Designing a minibinder against an Enterococcus LytTR-type protein

How can a small protein cover a site that mixes oily side chains with the polar edge of a β-strand? Nonpolar groups need close neighbors, while backbone groups taken out of water need new hydrogen-bond partners. That is the problem posed to a 65-residue minibinder by this HTH LytTR-type domain-containing protein from Enterococcus. Nothing here is measured in a lab: all structures and outcomes are computed.

Target sequence: MKQSLTGIDVAEQIRKKNAHSNIVFFTAYTNFAVDIINRKILPIGYIRKDRNLSEQIHQVLEQINWKEQQIVNVDKIFIDQKGGSLVLYPREILYIESIKGLKNQVMVKTTTEDKLVSTSLKQLKIELEKYTYFLLLKSYCINLSQLQKIDSAHYVLEFFNGDSLLVGRKIFEKTKERFHDFQQTASS

Starting binder: SLEDALREALKIFKDLLPGPVVITVTQRAENVFLAVVRTSRGTINIIVPVYTKKDRDDLIRMINQ

Predicted starting complex, target first:
Amino acid sequence: MKQSLTGIDVAEQIRKKNAHSNIVFFTAYTNFAVDIINRKILPIGYIRKDRNLSEQIHQVLEQINWKEQQIVNVDKIFIDQKGGSLVLYPREILYIESIKGLKNQVMVKTTTEDKLVSTSLKQLKIELEKYTYFLLLKSYCINLSQLQKIDSAHYVLEFFNGDSLLVGRKIFEKTKERFHDFQQTASS
Amino acid sequence: SLEDALREALKIFKDLLPGPVVITVTQRAENVFLAVVRTSRGTINIIVPVYTKKDRDDLIRMINQ
Repeated sequence: MKQSLTGIDVAEQIRKKNAHSNIVFFTAYTNFAVDIINRKILPIGYIRKDRNLSEQIHQVLEQINWKEQQIVNVDKIFIDQKGGSLVLYPREILYIESIKGLKNQVMVKTTTEDKLVSTSLKQLKIELEKYTYFLLLKSYCINLSQLQKIDSAHYVLEFFNGDSLLVGRKIFEKTKERFHDFQQTASS
Repeated sequence: SLEDALREALKIFKDLLPGPVVITVTQRAENVFLAVVRTSRGTINIIVPVYTKKDRDDLIRMINQ
């Protein structure tokens, strides 16, 4: 029987790309704890296949929910507008689009509401470029982490909240390529 | 088997998580599989090391279906 330290190598790769990644080990074998600590993997859970899976998964999900809430509350951008500052939470944005005929206004679609924001798409791209889960295009900013699936037959982007966005062929193909890459990496 | 246990675990993740989930399983190394659970709130990376040729072959068949 072959023991593998490659699971720890994969975990280290994920952790190096994203310090906030949720990492869980699913294995029959438990003797890697020292290496996990020393390589600073910091997994949120370790699930044994030969024990009560439901109980173990409940415990893991409790840790994930707490950690994700902390991340969402920290990530924010400030937009200066007439009369004050607006706060946007990048992880809650589905997409941003320019409004036909309005140069200094954009529509920001979020998980809960649509916001008309008095700024340019160019200015928002500057604020968003540090977030690797955003695809920044000429007339759109698309949050790949909120994208559930894409429909190649109709050029439709479908988001986790149930909203959809019909885009043109060129935008769709760029999104498809980037979404494929996004799904292949755990650090997104 | 490891495949049966993993399928059960992924179903439990899906059943317990609120809202839609997208699950993908890929082979990241000769003896390491990665199950990624994507939700509106974030991603869970489930690392599945395999220790036998049978478990590896079973998981390869599973992800190719």

At the start, the binder's first helix lies against target F26, L53, I57 and L61, and its third strand pairs with the target backbone at N22, V24 and F26. Every mutation is in the binder, and each candidate is built on, and compared with, the best design so far.

1. What does A29S do in the first strand, where alanine has no steady contact with the target? The calculation is indifferent. Serine meets target L5 and hydrogen-bonds to its backbone, but that bond may only replace one with water. The starting design stays.

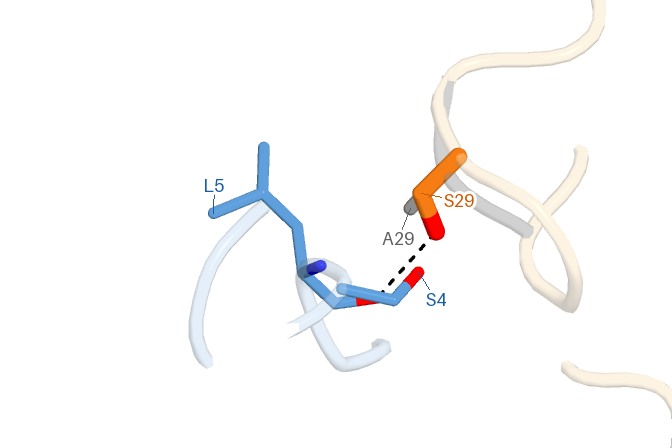
A29S near target S4 and L5, with the old side chain gray, the new one orange and target residues blue. In every panel, a dashed line is a polar contact in that particular model; the text counts only contacts that most of the models share.

2. What happens when S40T, N45A and Y51A come together? Loop residue S40 touches target F160 and bonds through its backbone to Q146. Third-strand N45 touches target I14 and hydrogen-bonds with N22 and V24, while loop residue Y51 rests against target Y29 and F32. The predicted effect is neutral, and the set is dropped. T40 keeps only F160 and A51 loses steady contact, but A45 retains the backbone pairing, which may matter more than these side chains.

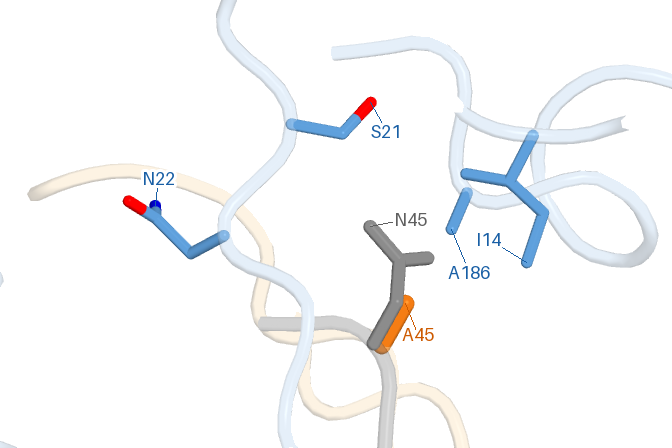
N45A amid target I14, S21, N22 and A186.

3. How does A9L fare, enlarging a first-helix alanine that sits against target F26? No gain or loss is predicted, so alanine stays. Leucine also reaches target I47, L53 and I57, while binder L2 loses target K49. There seems to be room here, but no reward for filling it.

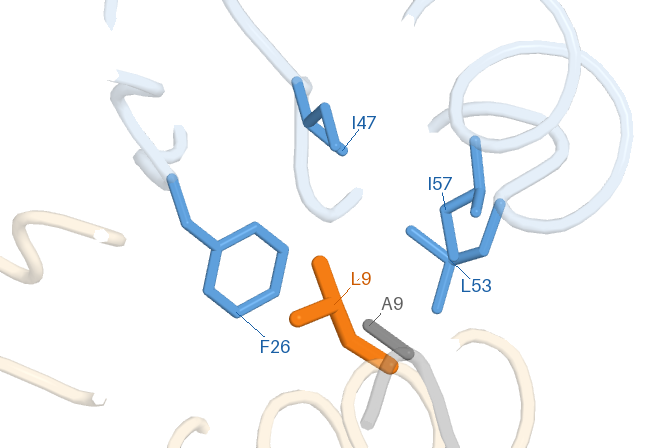
A9L with target F26, I47, L53 and I57.

4. And L2F, near the start of that helix, where leucine touches target F26 and K49? The calculation rates it about the same, and it is set aside. The ring adds target T27 and A28, but binder A5 loses F26, so the changes may cancel.

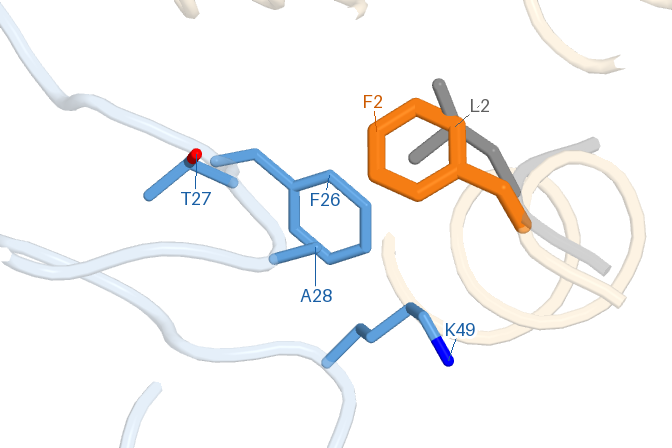
L2F beside target F26, T27, A28 and K49.

5. What follows from I46A, at a third-strand residue that only grazes target V24 and F26? It is expected neither to help nor to hurt, and is not kept. Alanine still brushes V24, suggesting that isoleucine's bulk contributes little to this interface.

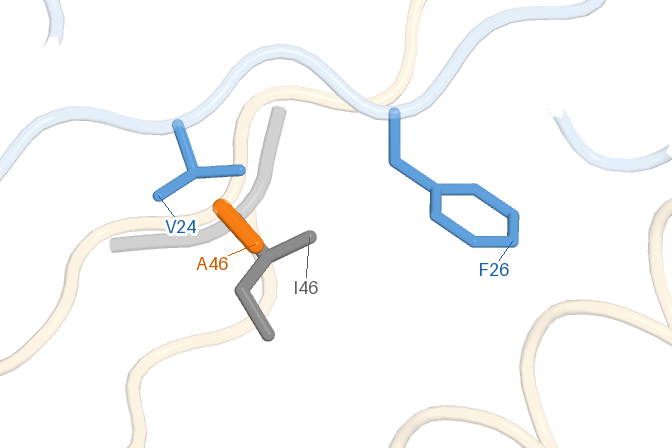
I46A next to target V24 and F26.

6. Does branching matter in L16I, where the helix meets target H58 and L61? The prediction hardly moves, so leucine remains. Isoleucine keeps both partners, although binder I47 loses target V10. Either nonpolar shape appears to serve.

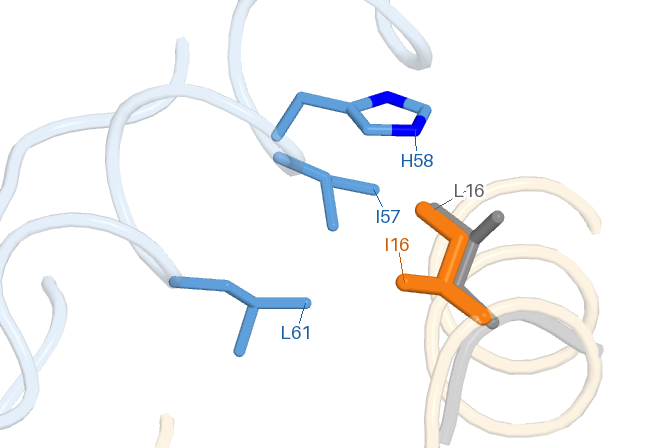
L16I with target I57, H58 and L61.

7. What about E30A, which removes a charge from a loop residue with no steady target contact? The calculation shows no preference, and the mutation is dropped. Alanine finds no partner either, as fits a position outside the interface.

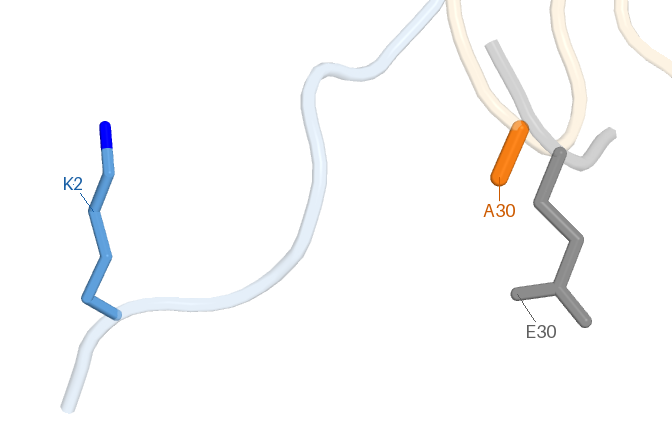
E30A and target K2.

8. How does I46D play out, at the strand position lightly touching target V24 and F26? It is predicted to destabilize the complex greatly and is discarded. The binder can no longer be placed with confidence, so its contacts cannot be read. Since alanine is tolerated, lost bulk is an unlikely cause. More probably, a charge is costly among nonpolar neighbors, or aspartate, a poor strand former, disturbs the pairing strand.

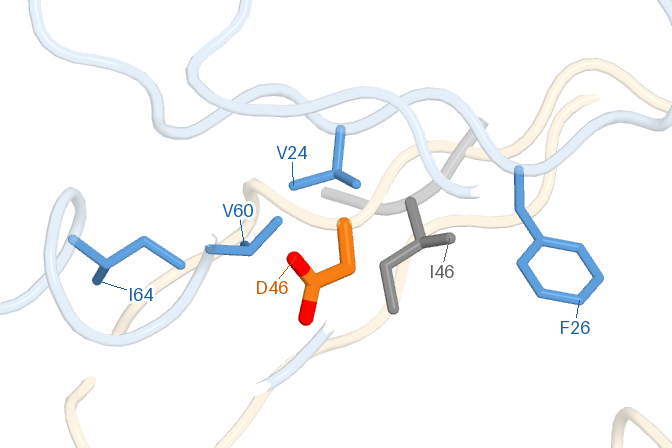
I46D laid onto the earlier design's pose, with target V24, F26, V60 and I64.

9. What comes of T39I, at a second-strand threonine that skims target S145 and F160? The predicted result is a draw, and threonine stays. Isoleucine only brushes F160, and binder S40 gains a hydrogen bond to target Q146. The added nonpolar surface apparently finds little to cover.

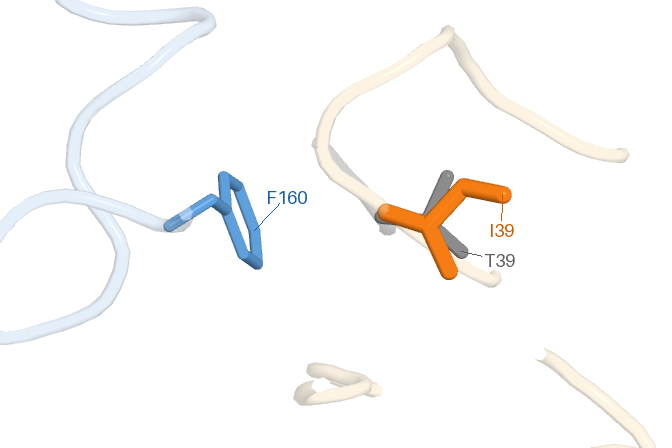
T39I beside target F160.

10. How does Y51H affect the loop that rests on target Y29 and F32? It is neither favored nor disfavored by the calculation, and is left behind. Histidine keeps Y29 but not F32, and binder T43 picks up target S188. As in candidate 2, the large ring seems dispensable.

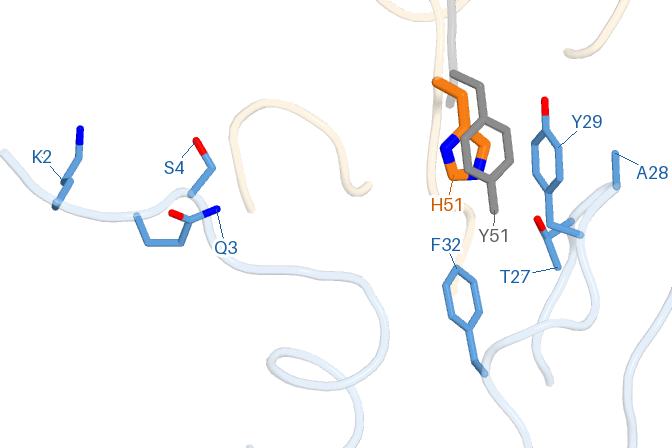
Y51H near target T27, A28, Y29 and F32.

11. What does E8D do to a helix glutamate lying against target L53? The prediction is essentially unchanged, so glutamate remains. The shorter aspartate scarcely reaches L53, which suggests that this contact is a minor one.

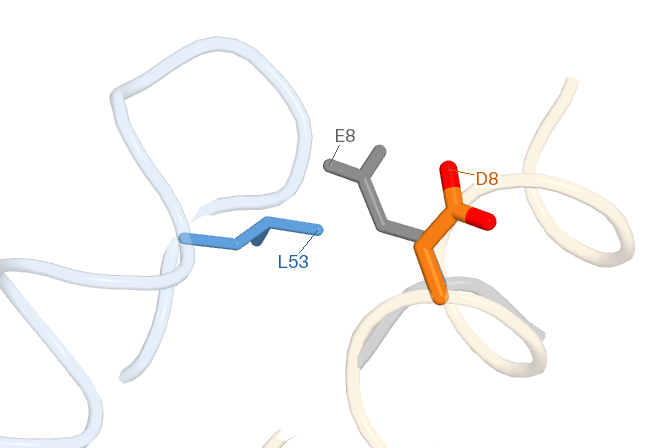
E8D beside target L53.

12. What about P20K, in the loop after the first helix, where proline grazes target Q148 and F160? This is a predicted gain and becomes the best design so far. Lysine lies against Q148. Elsewhere, binder T43 hydrogen-bonds to target S188, and binder I44 meets target W66. The longer side chain may help directly, or removing proline's rigid ring may let the binder settle differently.

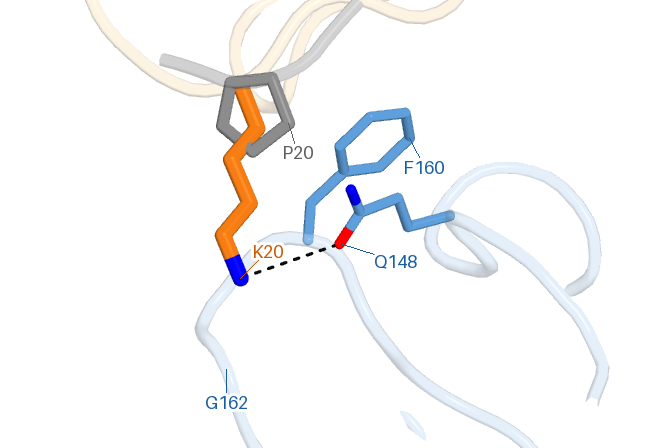
P20K with target Q148, F160 and G162.

13. How does G42I fare in the third strand, where glycine lies just within reach of target W66 and Q69? The calculation finds no real difference, and glycine stays. Isoleucine contacts target I64 and E68, and binder L17 and S40 gain contacts, but binder R41 and I44 lose W66. This looks like an even exchange.

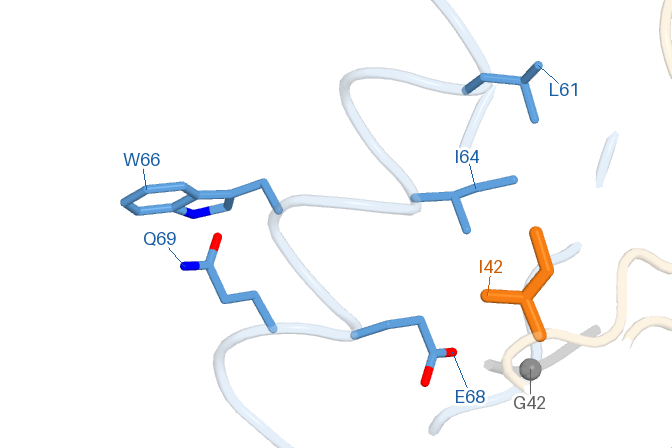
G42I among target L61, I64, W66, E68 and Q69.

14. What does V50H do at a loop residue with no steady target partner? It is expected to hurt and is not kept. Histidine has no partner either, so local contacts do not explain the result. Despite gains at binder L17 and S40, binder R38 loses its bond to the target L144 backbone, R41 loses target W66, and T43 loses its bond to target S188. An indirect shift in the binder is possible.

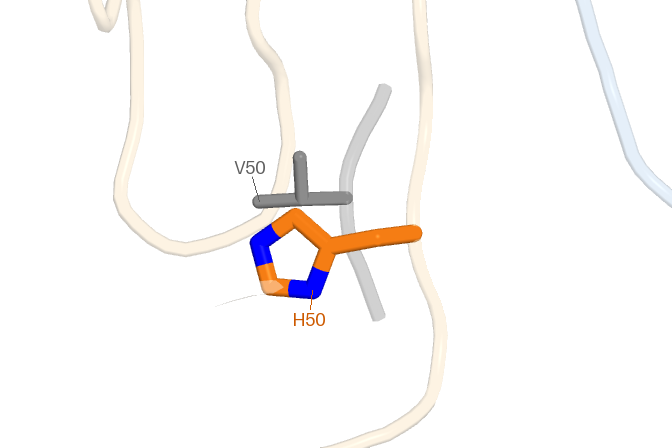
A close-up of V50H, with no target residue near enough to draw.

15. What happens with I23V, T26V and V36I together? In the first strand, I23 has no steady target contact and T26 touches target Q184; in the second, V36 touches target A186. The trio is predicted to stabilize the complex and is carried forward. V23 still has no partner, V26 keeps Q184, and I36 now meets Q184 and T185. Binder R38 gains target F182 and L17 gains target L61, while T43 switches its bond from target S188 to S187; binder V22 and N45 lose some packing. The sheet may fit the target's C-terminal stretch better, though no single mutation can be credited.

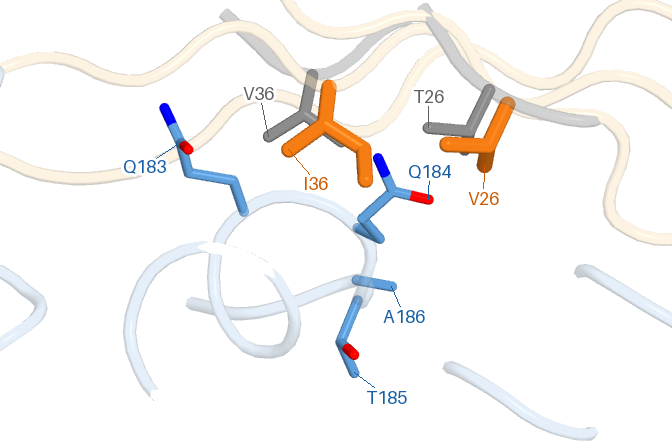
V36I and T26V with target Q183, Q184, T185 and A186.

16. And L17A, V26A and I47M as a set? Loop residue L17 touches target L61 and W66, and V26 touches target Q184. Binder I47, in the third strand, sits among target G7, V10, A11, I23 and F25 and pairs with the backbone of V24 and F26. The calculation disfavors the set, which is dropped. A17 only grazes L61, A26 loses steady contact, and M47 keeps the pairing but loses target I23. Binder K20 and R28 also lose hydrogen bonds, and I36 loses Q184, despite some new contacts elsewhere. Thinner packing is a plausible cause, but the mutations' shares cannot be separated.

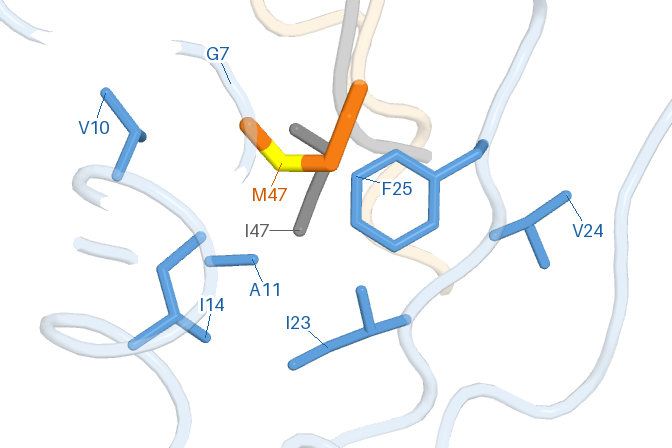
I47M amid target G7, V10, A11, I14, I23, V24 and F25.

17. What does L2S do to the helix leucine that touches target F26 and K49? It is expected to help and is kept. Serine gives up that packing and hydrogen-bonds to K49. Binder I46 now lies against target F26 and Y51 bonds to target T27, while K20 loses its bond to target Q148. Since phenylalanine changed little here in an earlier design, a small polar partner for lysine may suit this spot better than nonpolar bulk.

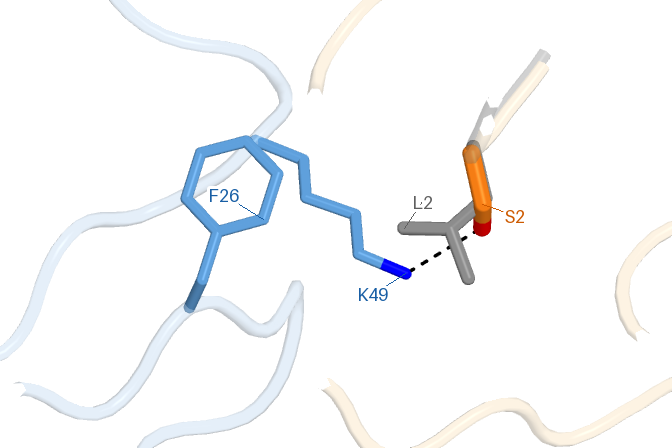
L2S beside target F26 and K49.

The best design overall is candidate 17, carrying L2S, P20K, I23V, T26V and V36I. The calculation favors it over the start by a wide margin and models its interface with confidence.

Final binder: SSEDALREALKIFKDLLPGKVVVTVVQRAENVFLAIVRTSRGTINIIVPVYTKKDRDDLIRMINQ

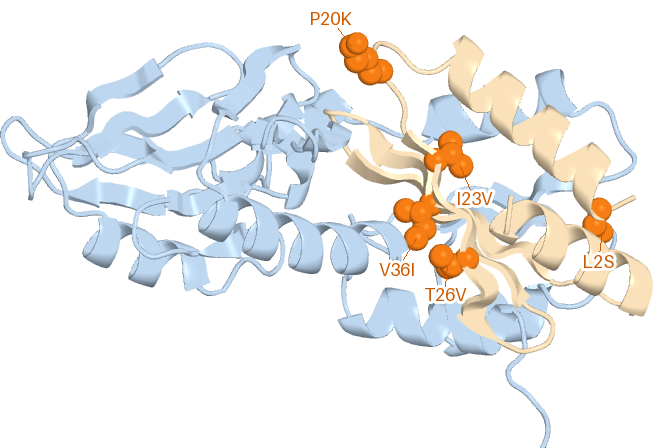
The whole final complex, with the target pale blue, the binder pale orange and side chains that differ from the start as orange spheres.

What does this target want? The predictions favor a binder strand that pairs, through positions 45 and 47, with the backbone of target N22, V24 and F26. Nonpolar side chains flank that pairing. Binder A5, L6, A9, I46 and V48 cover target F26; I12, F13, L16 and L17 cover the patch around target I57 and L61; and V32 and I47 meet the target helix near G7. Binder R38 anchors the backbone of target L144 and L147. Several of these residues are never mutated, so their roles rest on modelled contacts alone.

At the edges, the predictions favor serine at binder position 2 facing target K49, lysine at 20 beside target Q148, and the combination of V23, V26 and I36, the last two against the target's C-terminal stretch. Extra bulk at 2, 9 or 42 brings no predicted benefit. The calculation counsels against aspartate at 46 above all, and also against histidine at 50 and against shrinking 17 and 26 while placing methionine at 47.